User: The target is a STAS domain-containing protein from Endozoicomonas, possibly a single domain of it: MDYSTYQSNDCHVVELHDDFDSGTVNDIKGYFEGLIEDGAGDVLIDMSEMGEIDSSGVGALVFLYKRLRMNSRNLGLLGVNGQADELLTMLRISQAIKQYESIEEYLGKH

The starting minibinder is: MSEEKEYVEREYATLRGILEKTLKYVKRAESSGSSKVKSLIDLLFEVVDLAEDEIEEMRKQVEKGLISEEKVEKAEALLKAAKRLLEKVRSQ

Predicted complex (target, then binder):
Amino acid sequence: MDYSTYQSNDCHVVELHDDFDSGTVNDIKGYFEGLIEDGAGDVLIDMSEMGEIDSSGVGALVFLYKRLRMNSRNLGLLGVNGQADELLTMLRISQAIKQYESIEEYLGKH
Amino acid sequence: MSEEKEYVEREYATLRGILEKTLKYVKRAESSGSSKVKSLIDLLFEVVDLAEDEIEEMRKQVEKGLISEEKVEKAEALLKAAKRLLEKVRSQ
């Protein structure tokens, strides 16, 4: 799976550049586990350049969300659009895992 | 109502909305018997997993007196109903 990572302030940012589905999720789960083990800082998943998402992708987001919550860390989604926006909104997941237009918006609220 | 209590009440409303929406979709899937909803069933299992985490957080807020035990018990009942129907639909 094609993705990029960087840190901004105390936040870990993951930029997804591919579909986020059963064919790609396993490639990034190890990295997510590493973020969890870090034990500090919020995590932002940038979905602005992401393709489509399925139940495997949603499951990975939920897994990350739950593990971060165990340590009082937040998960935010950046630039959610298209099919992903429709899916996450339909299931009301967007009411629990919050969405932001940009990292600047996230940092301004946190 | 304190700002902290008001925040917790809004988070509870979010949780209730998720659970009610989930139950609605599961009942639709059960009554229709449509194979077209199989991908939706997979998604709904992920939503249930999220809701379980949110309910656990709400239990901590009950201990702090920020939300009633009765409200959390209602959310748990919705979760159990959704899980039971999801398992039934999956086994068909």

Where do they meet?

Reply: The binder's first two helices lie across a mostly helical face of the target. There, the target's nonpolar Val58, Val62, Met90, Leu91 and Ile93 are flanked by polar Asp54 and Ser55 and positively charged Lys66, Arg69 and Arg92. Every structure and binding outcome here comes from computation, not measurement. Each trial edits the best binder so far, called the reference, and is compared with it.

User: What happens with Tyr25 to Phe, in the first helix?

Reply: The edit is predicted to boost binding and gives a new reference. Tyr25 rests on target Met90, whereas Phe25 also reaches Leu91, so a ring without a hydroxyl may suit this greasy patch. The binder also shifts, forming a salt bridge from its Glu11 to target Arg69 while giving up some second-helix contacts.

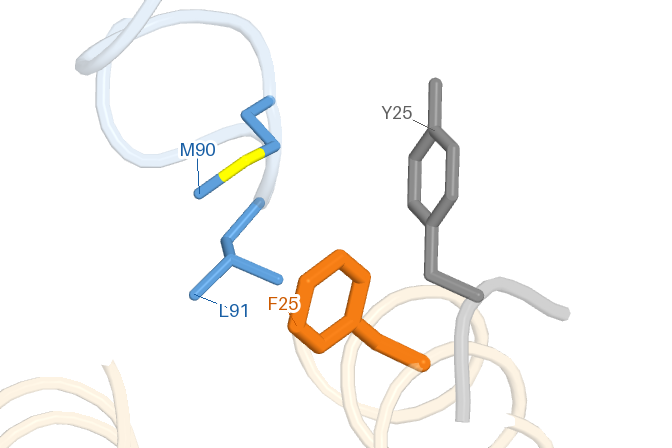
Tyr25 to Phe beside target Met90 and Leu91, with the old side chain gray, the new one orange and target residues blue. In every panel, a dashed line is a polar contact in that particular model; the text counts only contacts that most of the models share.

User: And Thr14 to Ile with Lys21 to Ala, in the same helix?

Reply: This pair is predicted to bind better and is carried forward. Ile14 keeps threonine's contacts with target Gln95 and Ala96, offering more nonpolar surface. Ala21 loses target Met90 but stays against Leu91 and Arg92. Removing a positive charge beside that arginine may help, though either edit could be responsible.

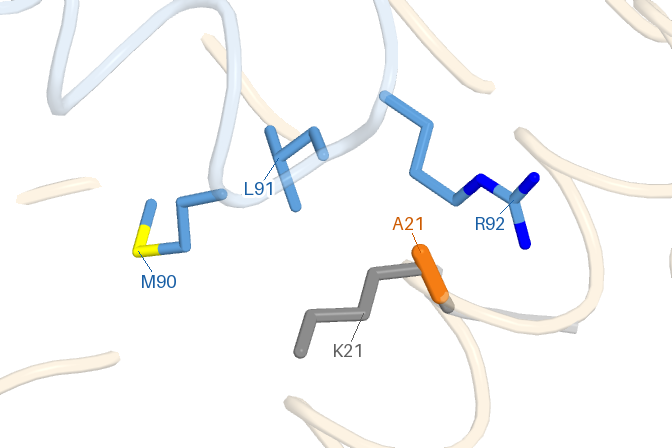
Lys21 to Ala near target Met90, Leu91 and Arg92.

User: What about Gly17 to Trp, plus Val47 to Leu, Asp49 to Gln and Asp53 to Glu in the second helix?

Reply: Predicted binding is far worse, with no reliable pose, so the reference stays. In the reference, Gly17 grazes target Arg92, Val47 meets Ile93, and both aspartates lie by Lys66, Asp53 forming a salt bridge. All four replacements are larger, so crowding is plausible, but no single edit can be blamed.

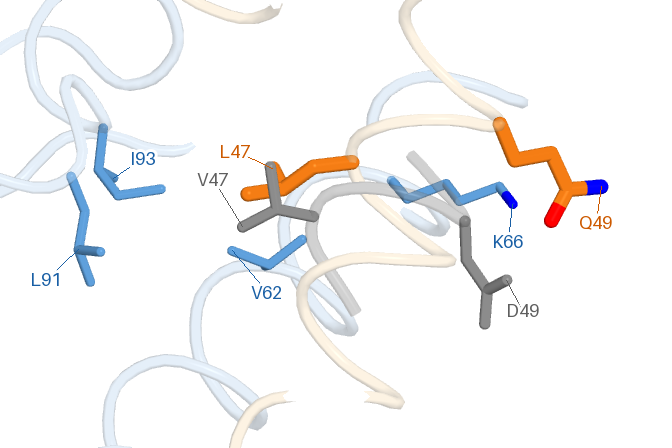
Val47 to Leu and Asp49 to Gln near target Val62, Lys66, Leu91 and Ile93.

User: How do Glu46 to Asp and Leu50 to Gly fare?

Reply: They are predicted to diminish binding sharply and are dropped. Glu46 lies against target Val62 and Phe63, and Leu50 against Val62, Tyr65 and Lys66. The variant's placement is uncertain, but glycine would remove leucine's packing and tends to loosen helices.

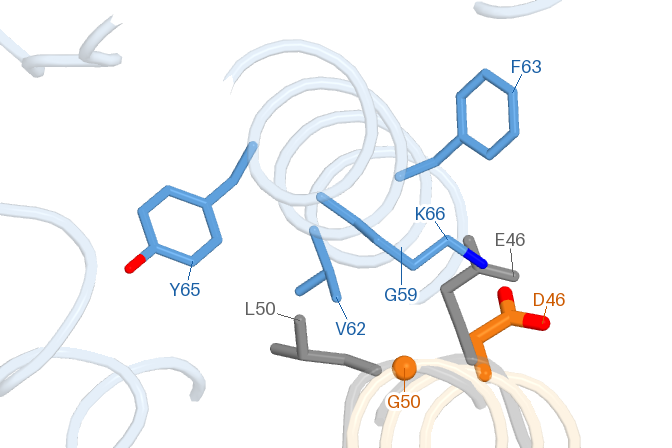
Glu46 to Asp and Leu50 to Gly, overlaid on the reference pose near target Val62, Phe63, Tyr65 and Lys66.

User: Suppose Leu43 goes to Gln and Leu50 to Lys?

Reply: That version is predicted to bind far worse and is set aside, having no dependable pose. Leu43 sits on target Ser55, Val58 and Leu91. Both edits put polar groups against largely nonpolar surface, and the binder's Lys50 might also repel target Lys66.

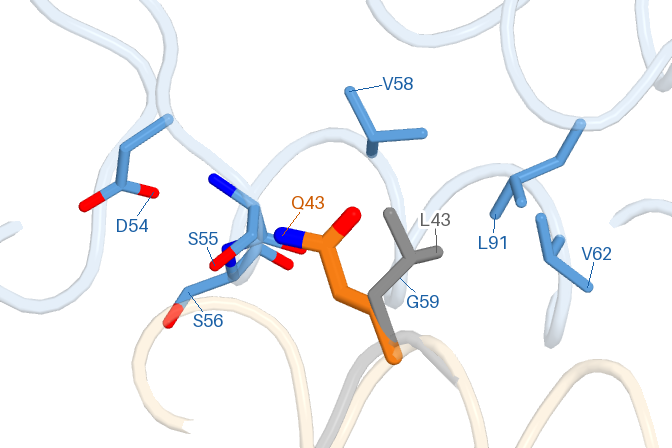
Leu43 to Gln, overlaid on the reference pose near target Ser55, Val58 and Leu91.

User: What of Leu40 to Tyr with Glu46 to Asn, both in the second helix?

Reply: The reference stands, as these are predicted to diminish binding greatly. Leu40 normally touches target Met90, where tyrosine may be too bulky, and Asn46 has less reach than the glutamate lying on target Val62 and Phe63. Without a trustworthy pose, the cause stays open.

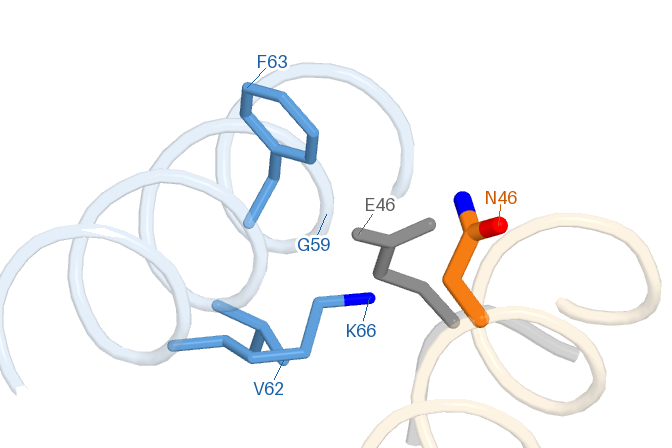
Glu46 to Asn, overlaid on the reference pose near target Gly59, Val62 and Phe63.

User: And Leu40 to Glu with Leu43 to Phe?

Reply: Modelled binding is again far worse, and neither edit is kept. No clear pose emerges. Glutamate would bring a charge beside target Met90, while phenylalanine would change the shape presented to Val58 and Leu91. Either could matter.

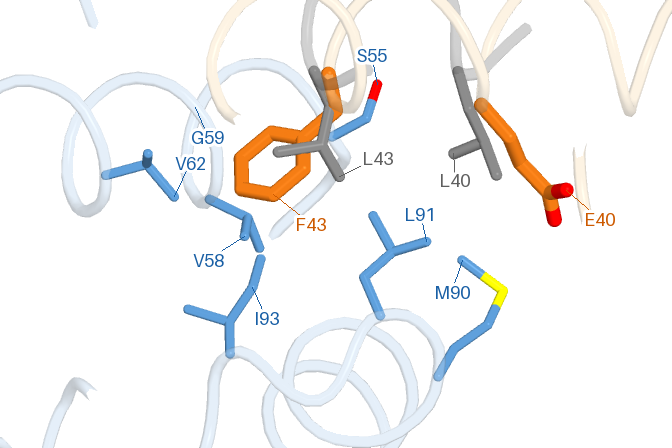
Leu40 to Glu and Leu43 to Phe, overlaid on the reference pose near target Val58, Met90 and Leu91.

User: What does Thr22 to Trp do, in the first helix?

Reply: On its own, it is predicted to diminish binding severely, so threonine stays. Thr22 only brushes target Leu91, and the variant cannot be placed reliably. A light contact need not mean spare room: tryptophan may crowd the target or the binder's own helices.

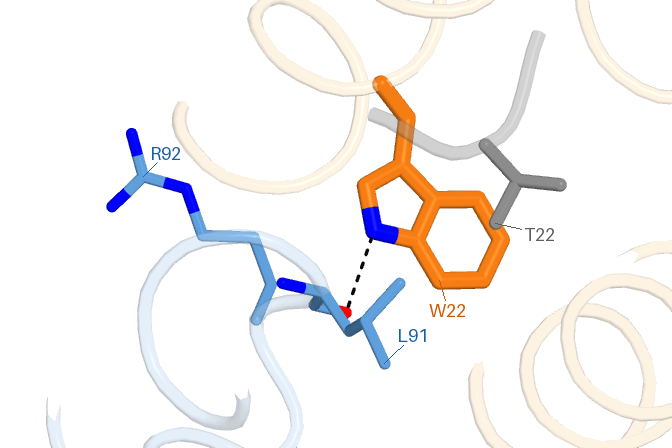
Thr22 to Trp near target Leu91 and Arg92.

User: And Glu46 to Leu alone?

Reply: The binder is predicted to bind far worse, and the edit is discarded. Leucine might seem suited to target Val62 and Phe63, which Glu46 touches, yet no convincing pose results. The contacts do not explain this, though the position may need a polar tip.

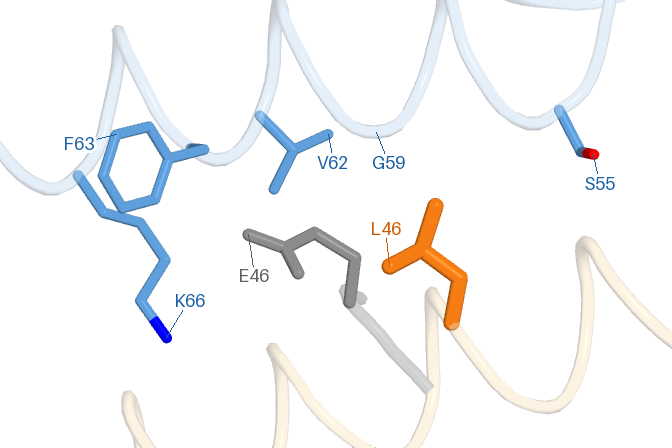
Glu46 to Leu near target Val62, Phe63 and Lys66.

User: How about Tyr7 to Lys with Glu54 to Met, one in each helix?

Reply: Together they are predicted to boost binding and become the reference. Tyr7 skims target Arg69, while Lys7 makes no lasting contact. Met54 trades a salt bridge with that arginine for a light touch, and the binder's Asp53 loses its bridge to target Lys66. These losses do not explain the gain, but suggest both bridges are dispensable.

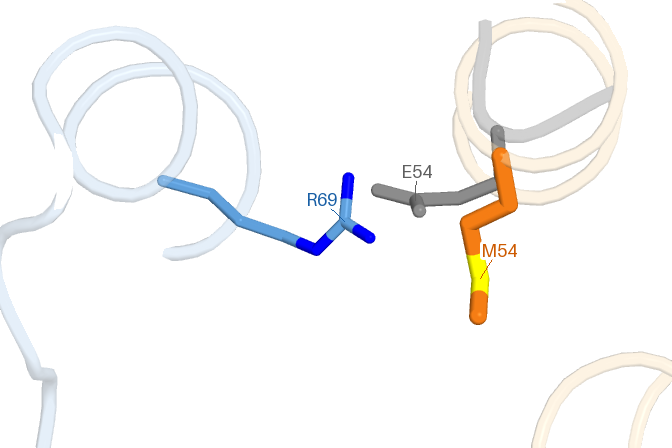
Glu54 to Met beside target Arg69.

User: Then Met54 to Ile with Glu57 to Ser?

Reply: Predicted binding is about the same, so the reference is retained. Ile54 rests more fully on target Arg69, and Ser57 replaces a salt bridge to it with a hydrogen bond. The changes may offset each other, or this edge may simply be tolerant.

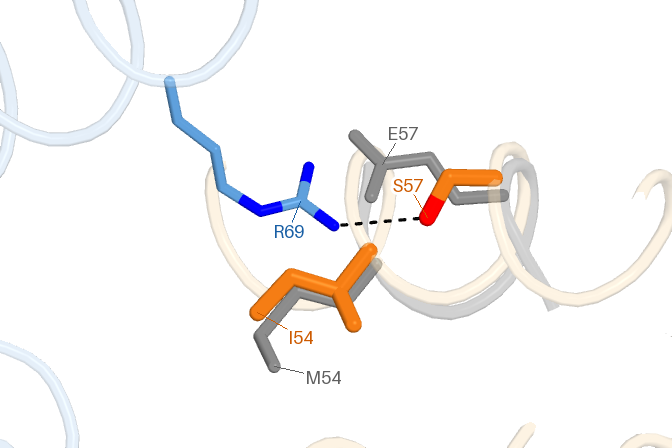
Met54 to Ile and Glu57 to Ser around target Arg69.

User: What comes of Leu43 to Tyr with Asp49 to Asn?

Reply: This variant is predicted to bind worse and is not adopted. The binder moves, and Tyr43 leaves leucine's site on target Ser55, Val58 and Leu91 for Val25, Lys29, Gly59, Ala60 and Phe63. Asn49, like aspartate, just grazes target Lys66. The binder's Ala21 and Leu44 also lose target Leu91, which may account for the decline.

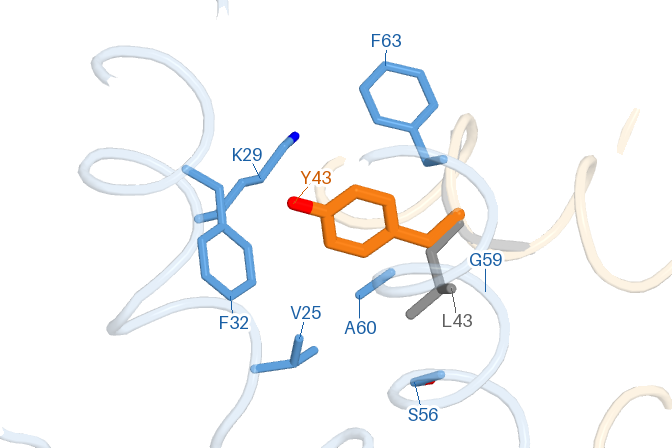
Leu43 to Tyr near target Val25, Lys29, Gly59 and Phe63, with the reference overlaid on the new pose.

User: What if Leu43 to Tyr comes with Lys27 to Glu, Glu46 to Asn and Asp53 to Ser?

Reply: That combination is predicted to bind better, making it the reference. In a shifted pose, Tyr43 keeps leucine's partners and adds target Asp54 and Leu87. Position 46 moves from target Val62 to Val58, and both Tyr43 and Asn46 hydrogen-bond to the backbone of target Ser55. Ser53 stays against target Lys66, and position 27 remains off the interface. Tyr43 and Asn46 each appear in an earlier unfavorable pair, so their value seems to depend on the accompanying edits.

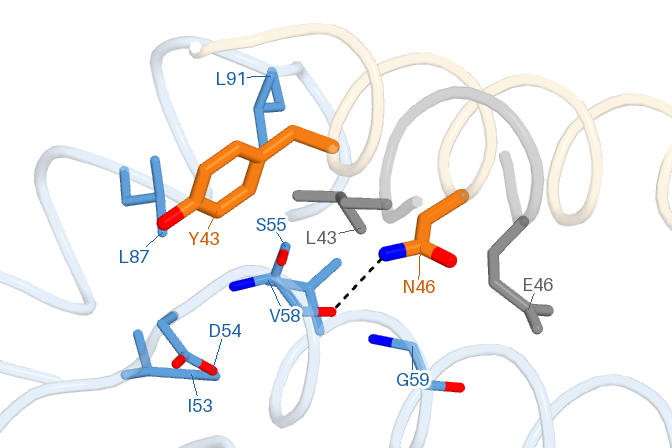
Leu43 to Tyr and Glu46 to Asn near target Asp54, Ser55, Val58, Leu87 and Leu91.

User: And Leu44 to Met with Leu50 to Ile?

Reply: These are predicted to diminish binding steeply, leaving the reference in place and yielding no credible pose. Leu44 has slight contact with target Leu91, while Leu50 now nestles among Val62, Tyr65, Ile93 and Ala96. Isoleucine branches closer to the backbone and may fit there poorly, though methionine could share the blame.

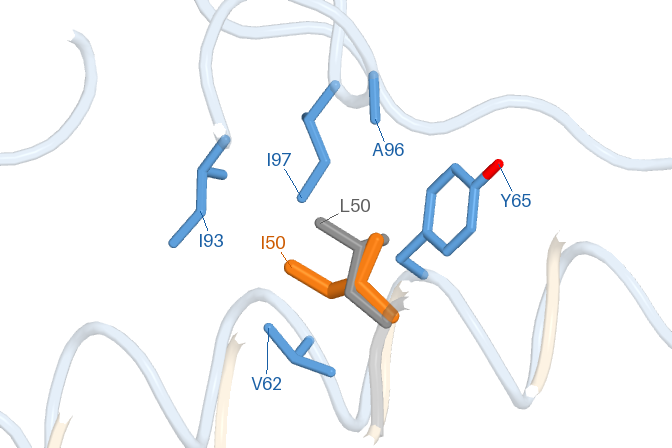
Leu50 to Ile, overlaid on the reference pose near target Val62, Tyr65, Ile93 and Ala96.

User: What about Arg59 to Lys and Gln61 to Gly, late in the second helix?

Reply: They leave predicted binding essentially unchanged and are not kept. Neither position holds a steady contact with the target before or after, which probably explains the indifference.

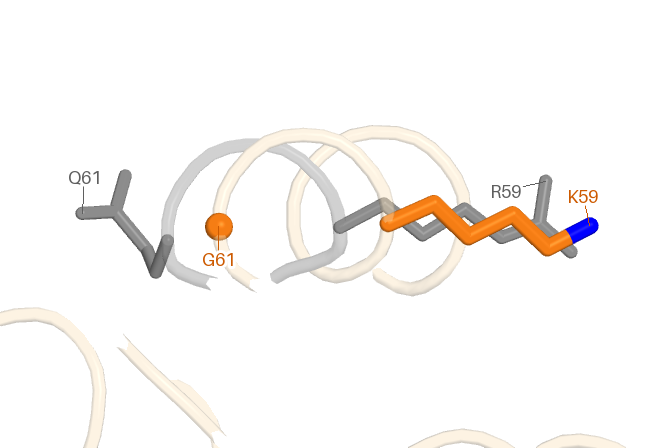
Arg59 to Lys and Gln61 to Gly, with no target residue close enough to draw.

User: How does Ser35 to Val, in a loop, fare with Glu57 to Phe?

Reply: The pair is predicted to boost binding and is the new reference. Val35 gains a faint contact with target Ser55, and Phe57, like glutamate, only skims Arg69. The accompanying shift may matter more. The binder's Glu11 regains a salt bridge to target Arg69, its Ile18 meets target Ile93, and its Ala21 returns to target Leu91, although Tyr43 loses its hydrogen bond and some packing.

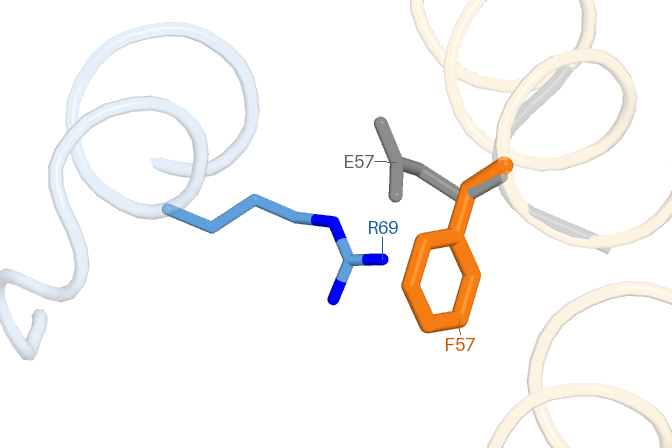
Glu57 to Phe beside target Arg69, with the previous reference overlaid on the new pose.

User: And Ala21 to Leu with Leu50 to Gln?

Reply: They are predicted to bind far worse and are left behind. With no settled pose, one can only infer that leucine crowds alanine's spot by target Leu91 and Arg92, or that polar glutamine poorly replaces leucine against Val62 and Tyr65.

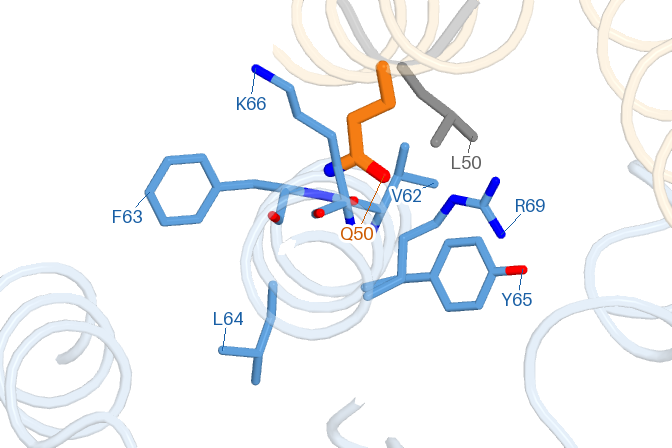
Leu50 to Gln, overlaid on the reference pose near target Val62, Tyr65 and Lys66.

User: What happens with Glu11 to Thr and Ala21 to Arg?

Reply: A large drop in binding is predicted, so the reference holds. The variant's pose is unresolved, but threonine cannot form Glu11's salt bridge to target Arg69, and Arg21 would return a positive charge beside target Arg92.

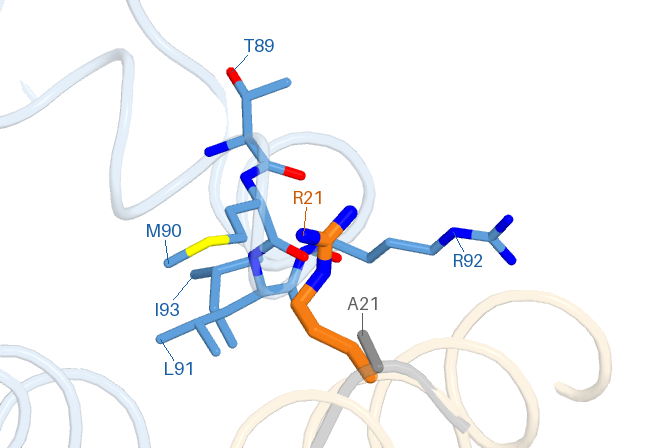
Ala21 to Arg, overlaid on the reference pose near target Leu91 and Arg92.

User: And Glu11 to Ser with Tyr43 to Phe?

Reply: These edits are predicted to diminish binding heavily and are not taken up. Phe43 keeps tyrosine's contacts with target Ser55, Val58 and Leu91 and adds Asp54 and Leu87, whereas Ser11 loses Arg69 altogether. That points toward the missing salt bridge, though the lost hydroxyl is not tested separately.

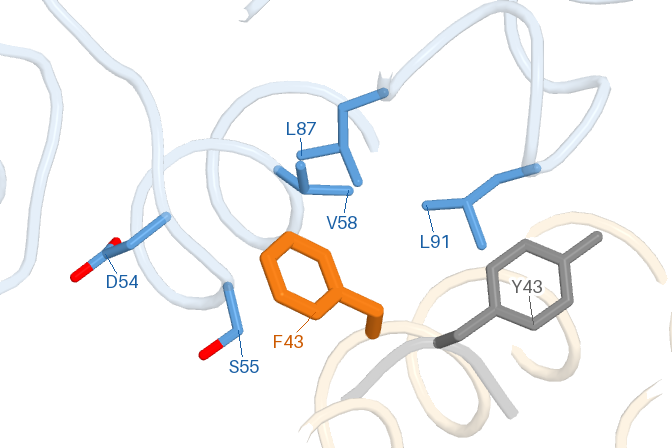
Tyr43 to Phe near target Ser55, Val58, Leu87 and Leu91, with the reference overlaid on the new pose.

User: Which design is best overall?

Reply: The reference that gains Val35 and Phe57 is predicted to bind far better than the start, with a confidently modelled interface. Its sequence is: MSEEKEKVEREYAILRGILEATLKFVERAESSGSVKVKSLIDYLFNVVDLAESMIEFMRKQVEKGLISEEKVEKAEALLKAAKRLLEKVRSQ

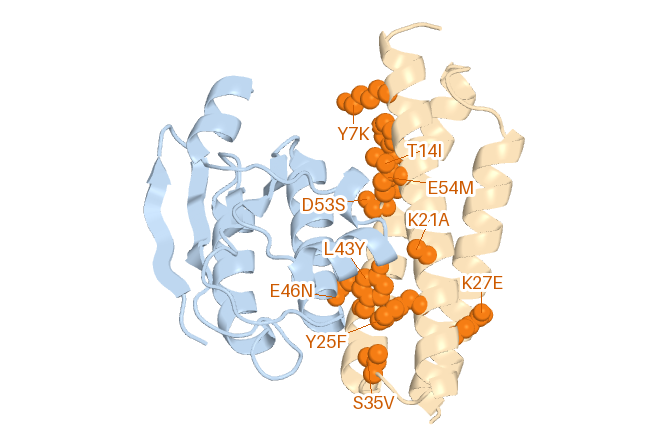
The final complex, with the target pale blue, the binder pale orange and side chains that differ from the start as orange spheres.

User: So what does this target want from a binder?

Reply: The predictions favor a nonpolar center: the binder's Phe25 over target Met90 and Leu91, Tyr43 on target Val58 and Leu91, and Leu50 against target Val62 and Tyr65. The binder's Ile14, Ile18 and small Ala21 cover the target's stretch from Leu91 to Ala96.

Around that center they favor polar partners. The binder's Glu11 pairs with target Arg69, and its Asp49 with target Lys66. Its Asn46 hydrogen-bonds to the backbone of target Gly59, while its Ser39 and Asp42 bond to the target's Asp54 to Ser56 segment. Binder positions 54 and 57 appear more flexible in what they accept.

The predictions most directly disfavor tryptophan at binder position 22 and leucine at 46. Less certainly, since those edits come in groups, they argue against replacing Leu40 or Leu50, removing Glu11's charge, or putting bulk or positive charge at position 21.